Scientist: The target is a DUF86 domain-containing protein from Bifidobacterium: MKTTEKDVLHIVAIVRALHDAQRFLGGLSSEEFAENDEKQNAVAMAIARAGEHVKKLSKEFRESDSGVPWRGVSGMRDWIAHDYDGLDFDRLYYAVTHEVPQVLTTLQPYVEKQARVRLTKKDPFDVPRI

The starting design is an antibody Fv: VH: QVQLQESGPGLVKPSETLSLTCTVSGFDVRKRLWHWVRQAPGKGLEWLGVINQRGKPNYNTPFTSRLTISVDTSKNQFSLKLSSVTAADTAVYYCARQGLNELDHWGQGTLVTVSS VL: EIVLTQSPDFQSVTPKEKVTITCRASQSVNDYLHWYQQKPDQSPKLLIKHATTLESGIPSRFSGSGSGTDFTLTINSLEAEDAATYYCQQSKDYPVTFGQGTKLEIK

In silico complex, binder last:
């Protein structure tokens, strides 16, 4: 599938936000997460950031056969934005512990593609800073 | 070890308020989501609503004007109030705990009959 | 609202046979689909969570499969105590919904 340079930048941002969601959750159990509103807020915001970038992906890429559950990610962002107090934090926990790892695995080739593009576009006279 | 038990009047007059309490033992009511589900005689399961860890409910659409779900953390209980009942509200009422997404523990159920 | 349609509504079955019950969702529920068993005058009991995961304490003759819109509960070798009504339930979106139920009886 043909992926635009803009799509790749959004994919990198999605991957970073999903990694933040995992990092903020840490090793908490679902019961510990349920009692920790700071962690709930941090994880929810990271997922919302990911969903915002999903909405900025090209229509062609979002509708492609990538295997990523884009509607799930963007739907969670909409719930957070419109009814945060009614959010199902057990479902949020399940998403981060079960679904996010699958999304990250699926997106890894696109992140690697972005790294390769940057290397091939490097100016041969450009000297790295010390 | 987690147990749920519904309690409340089994007979309610039309137009009055149905009030049930679910007592939770072996688990802290603050740590999960809690549901009410009912089953009219000979019928299937009907979801009424849920209350989350922050005390925020979500109700099934037909019940939004009549249904109140609340939590009493000091008694480790959550409750249901359904106002303006009719014979159509006659059912077995179940309380249930949500695991991560599934309803993993259920009360025994209590029959509430709406009759004059 | 996501409608869950079970098939069949009723099945009379012989012990030791394989039984298959289907649940079709009106739109994708991913793997947010759960199966319950309800025996007469009892509360529902969770059998399968997230389409395929067997709940602790449930006999291995029960299994679940599917994702998206089409789901199956299988009982590989039916036992007499499996006579019950079976429900699927989705937790993808509010309102939470149940299938209409499938009643299994022993021949």

How does it sit on the target?

Colleague: Numbering each chain sequentially, the heavy chain covers a target loop and the adjoining helix, with polar contacts to target Asp88 and Asp90. It also reaches the helix carrying target Glu31 and Glu35. The light chain gathers around target Arg91, Tyr94 and Glu99. These structures, and every verdict on whether binding rises, falls or holds, are computed rather than measured.

Scientist: Light Ser91, in CDR-L3, only grazes target Arg91. What does S91D do?

Colleague: It is predicted to weaken binding sharply, so the starting design stays. No reliable pose emerges. Aspartate might seem a natural partner for arginine, but perhaps burying its charge here costs more than pairing returns.

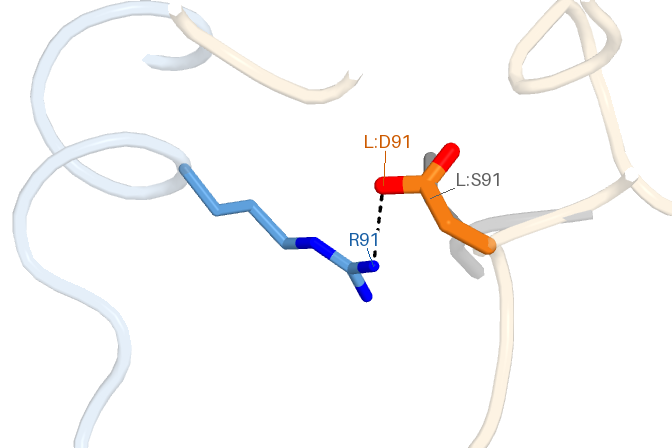
Light S91D beside target Arg91, with the old side chain gray, the new one orange and target residues blue. Each close-up shows one of several predicted models, with close polar atoms joined by dashes; the text counts only contacts that most of the models share.

Scientist: And heavy G99V, where the CDR-H3 glycine just brushes target Asp90?

Colleague: That is predicted to strengthen binding, and it becomes the working design. Valine only skims target Ser30 and Asp90, but the backbone of heavy Leu100 gains a hydrogen bond to that aspartate, and heavy Arg32 adds packing. Heavy Lys31 loses its salt bridge to target Glu35. Replacing flexible glycine may steady the loop.

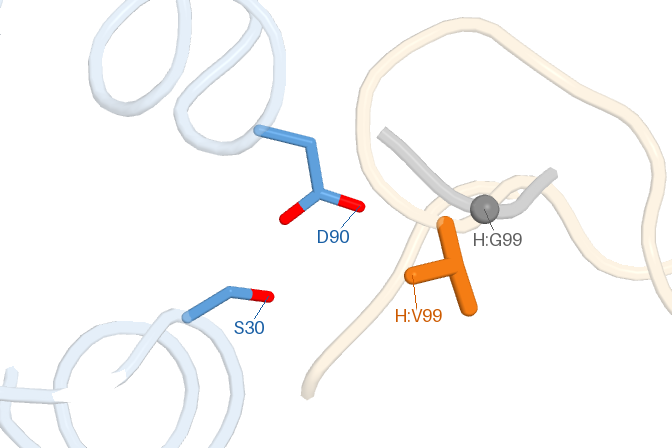
Heavy G99V with target Ser30 and Asp90.

Scientist: Heavy Asn52, in CDR-H2, hydrogen-bonds to the backbone of target Asp85 and Leu87. What about N52R?

Colleague: Predicted binding weakens greatly, and the design has no dependable pose. Arginine is probably too long to reproduce the short amide's close fit against the loop.

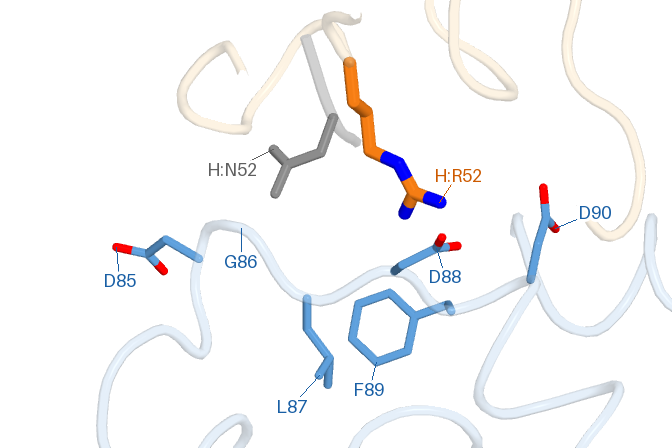
Heavy N52R with the target stretch from Asp85 to Asp90.

Scientist: Light Tyr32, in CDR-L1, lies against target Arg91, Tyr94 and Glu99, hydrogen-bonding to the glutamate. How does Y32R fare?

Colleague: It is predicted to weaken binding severely. With no trustworthy pose, I can only infer that it sacrifices ring packing and puts positive charge too near target Arg91.

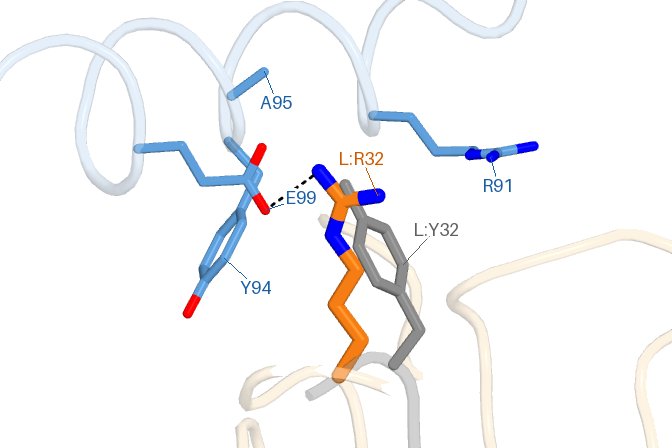
Light Y32R with target Arg91, Tyr94, Ala95 and Glu99.

Scientist: Light Tyr94, in CDR-L3, now makes only glancing contact with target Asp88. What happens with Y94I?

Colleague: Binding is predicted to stay about the same, so tyrosine remains. Isoleucine just reaches target Trp79, while some contacts elsewhere come and go. Neither side chain seems to contribute much.

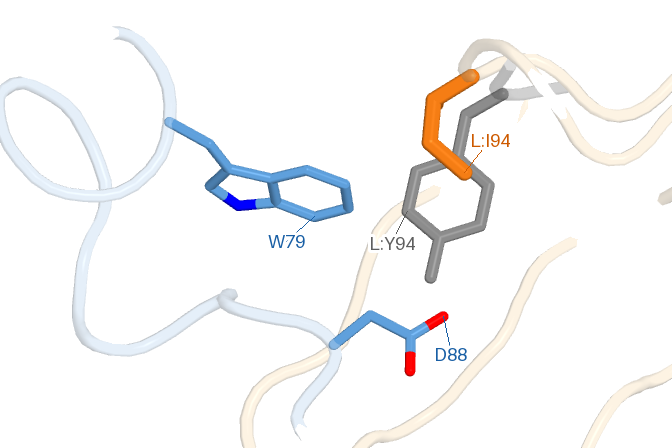
Light Y94I with target Trp79 and Asp88.

Scientist: Heavy Gln53, in CDR-H2, lightly touches target Leu87, Phe89 and Asp90. What does Q53E bring?

Colleague: A large predicted weakening of binding, with no convincing pose. Glutamate has nearly the shape of glutamine, so repulsion from target Asp90 is the likely cause.

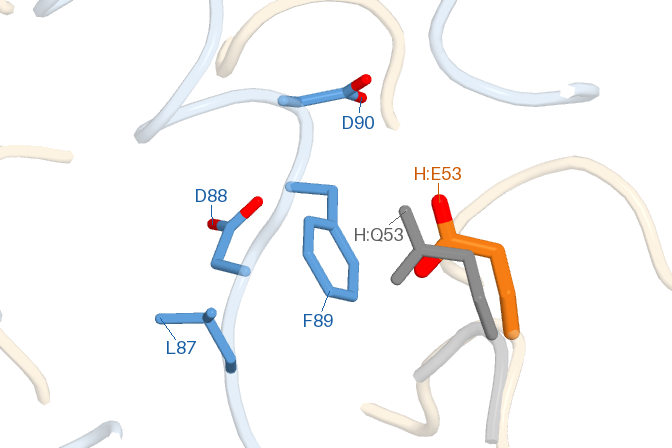
Heavy Q53E with target Leu87, Asp88, Phe89 and Asp90.

Scientist: Light Lys92, in CDR-L3, forms a salt bridge with target Asp78. Its backbone hydrogen-bonds to target Arg91, whose positive charge lies near its own. What about K92F?

Colleague: This substitution is predicted to strengthen binding and joins the working design. The salt bridge goes, but the backbone bond survives. Heavy Lys31, Gln53 and Arg54 regain polar contacts with target Glu35, Asp90 and Gln40, respectively. Relief of the repulsion may outweigh the lost bridge.

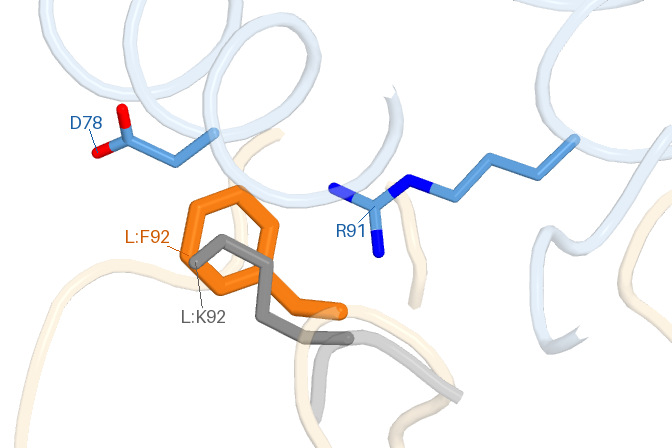
Light K92F with target Asp78 and Arg91.

Scientist: Light Tyr32 still rests on target Arg91, Tyr94 and Glu99. How does Y32E compare?

Colleague: Binding is predicted to weaken substantially. Glutamate keeps contact with target Tyr94, but loses the other packing and the hydrogen bond. It also sits close to target Glu99, which probably repels it.

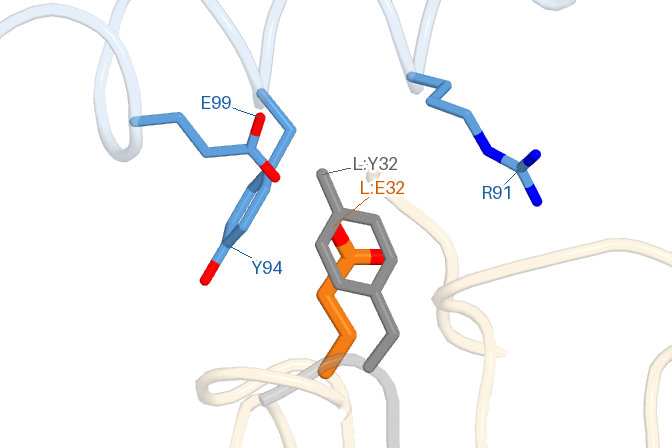
Light Y32E with target Arg91, Tyr94 and Glu99.

Scientist: Heavy Gln53 now hydrogen-bonds to target Asp90. What does Q53R do?

Colleague: It is predicted to weaken binding. Arginine makes a salt bridge with that aspartate and leans on target Ala34. However, heavy Arg32 and Leu33 lose their packing against target Asp90, and heavy Asn52 loses its bond to target Leu87. The longer side chain apparently gains its contacts at its neighbours' expense.

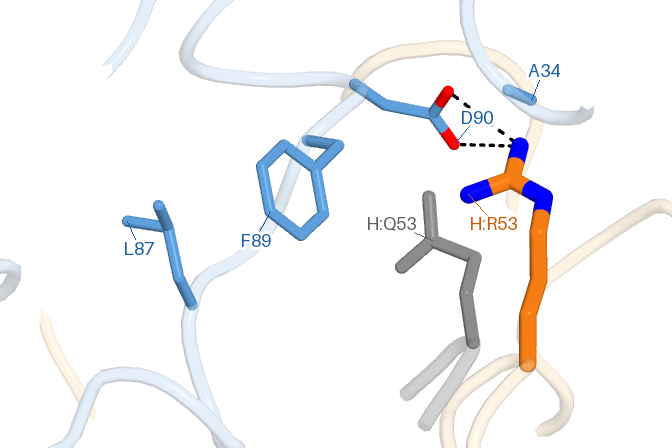
Heavy Q53R with target Ala34, Leu87, Phe89 and Asp90.

Scientist: Heavy Asn101, in CDR-H3, scarcely reaches target Arg91 and Tyr94. And N101F?

Colleague: That design is predicted to weaken binding drastically and cannot be placed with confidence. The rigid ring may be too large for the space.

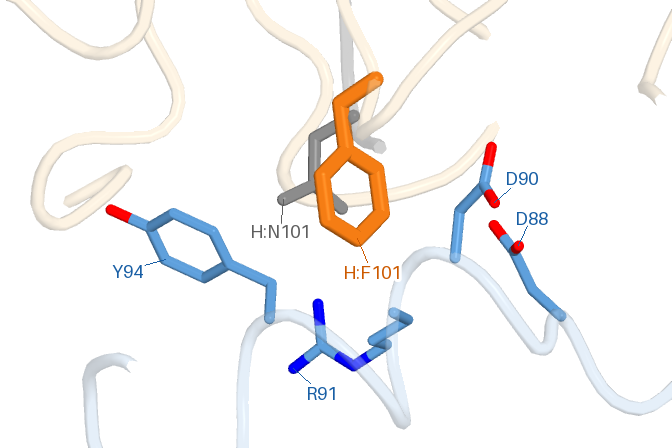
Heavy N101F with target Asp88, Asp90, Arg91 and Tyr94.

Scientist: What about light Y32H, given tyrosine's packing and its hydrogen bond to target Glu99?

Colleague: Predicted binding is essentially unchanged, and the working design keeps tyrosine. Histidine still nestles against target Arg91 and Tyr94 and bonds to target Glu99. A flat ring that can donate a hydrogen bond seems sufficient.

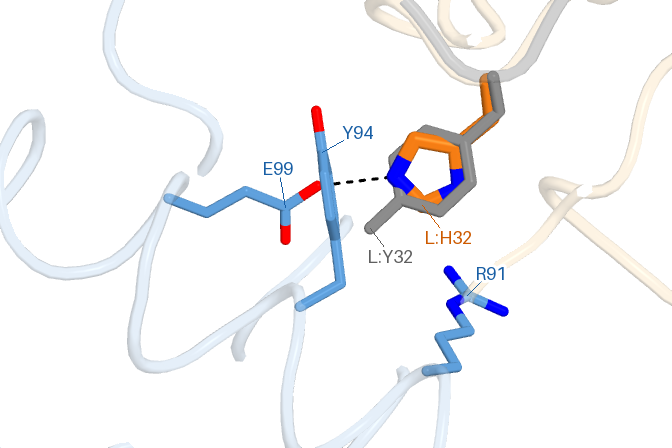
Light Y32H with target Arg91, Tyr94 and Glu99.

Scientist: The backbone of light Ser91 now hydrogen-bonds to target Arg91. What follows from S91A?

Colleague: It is predicted to weaken binding, so serine stays. Alanine loses the bond and hardly meets the arginine. The hydroxyl might help shape the loop, but light Y32H loses the same bond without penalty, so the contacts do not fully explain this.

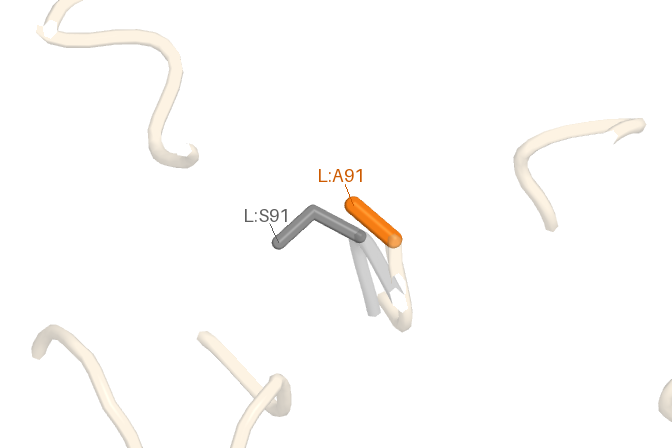
Light S91A, with no target residue close enough to be drawn.

Scientist: Heavy Asn101 remains at the fringe of target Arg91 and Tyr94. How does N101I fare?

Colleague: Binding is predicted to strengthen, and the substitution is carried forward. Isoleucine packs against both residues, while heavy Phe27 and Arg32 gain contacts with target Glu31. A medium-sized hydrophobic side chain plausibly fills space that asparagine leaves open and phenylalanine overfills.

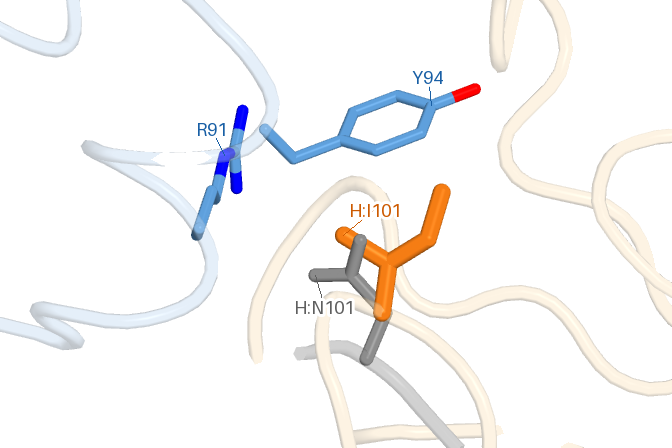
Heavy N101I with target Arg91 and Tyr94.

Scientist: In this working design, light Tyr32 keeps its contacts with target Arg91, Tyr94 and Glu99. What does Y32R do here?

Colleague: It is predicted to weaken binding. Arginine forms a salt bridge with target Glu99, but gives up the ring's packing and approaches the like charge of target Arg91. The bridge seems too little compensation.

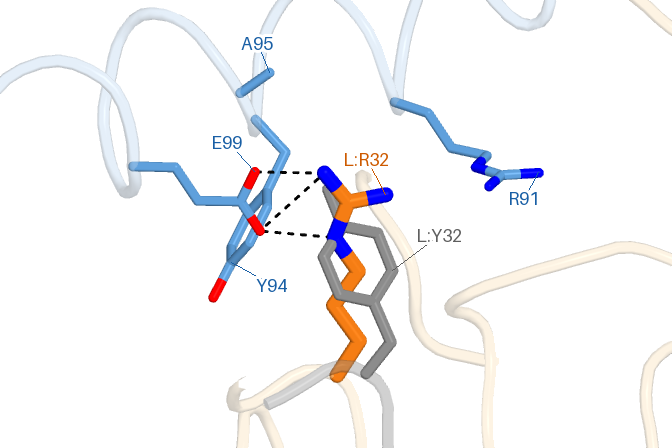
Light Y32R with target Arg91, Tyr94, Ala95 and Glu99.

Scientist: And heavy I101P, replacing the isoleucine that lies against target Arg91 and Tyr94?

Colleague: Predicted binding weakens, so isoleucine stays. Proline loses that packing and only brushes target Asp88. Heavy Leu100 also loses its backbone bond to target Asp90, suggesting that proline reshapes the loop.

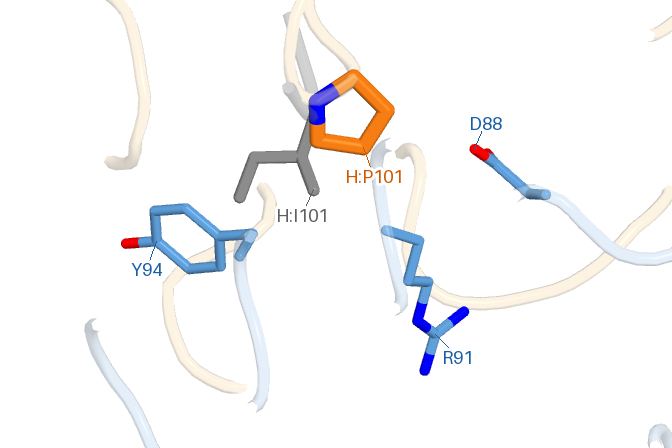
Heavy I101P with target Asp88, Arg91 and Tyr94.

Scientist: Which design ranks highest overall?

Colleague: The one with heavy G99V+N101I and light K92F: VH: QVQLQESGPGLVKPSETLSLTCTVSGFDVRKRLWHWVRQAPGKGLEWLGVINQRGKPNYNTPFTSRLTISVDTSKNQFSLKLSSVTAADTAVYYCARQVLIELDHWGQGTLVTVSS VL: EIVLTQSPDFQSVTPKEKVTITCRASQSVNDYLHWYQQKPDQSPKLLIKHATTLESGIPSRFSGSGSGTDFTLTINSLEAEDAATYYCQQSFDYPVTFGQGTKLEIK

Together these substitutions are predicted to strengthen binding greatly over the start, and the interface is modelled with confidence.

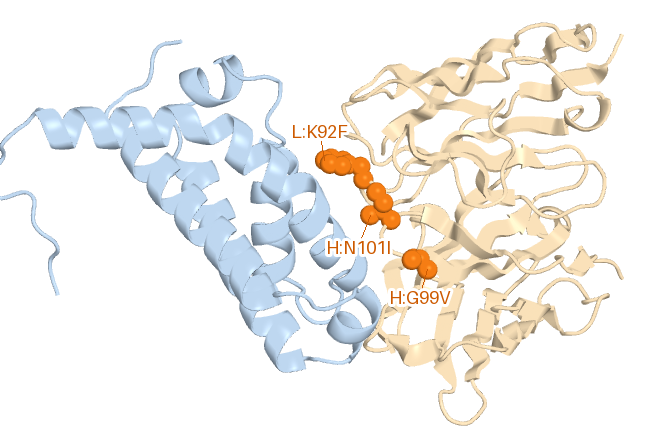
The whole final complex, with the target pale blue, the binder pale orange and side chains that differ from the start as orange spheres.

Scientist: What does this target want from a binder?

Colleague: The predictions favor polar contacts along target Asp85 to Asp90, and snug packing around target Arg91 and Tyr94. On the polar side, they favor neutral amides at heavy 52 and 53, alongside heavy Arg32 pairing with target Asp90 and heavy Gln98 with target Asp88.

For packing, they favor a medium-sized hydrophobe such as isoleucine at heavy 101 beside heavy Leu100, valine over glycine at heavy 99, and a hydrogen-bonding ring, tyrosine or histidine, at light 32. Light 91 prefers serine, light 92 prefers phenylalanine to lysine, and light 94 tolerates isoleucine.

They disfavor acidic side chains at heavy 53, light 32 and light 91, and phenylalanine or proline at heavy 101. They also disfavor arginine at heavy 52, heavy 53 and light 32, even where it gains a salt bridge.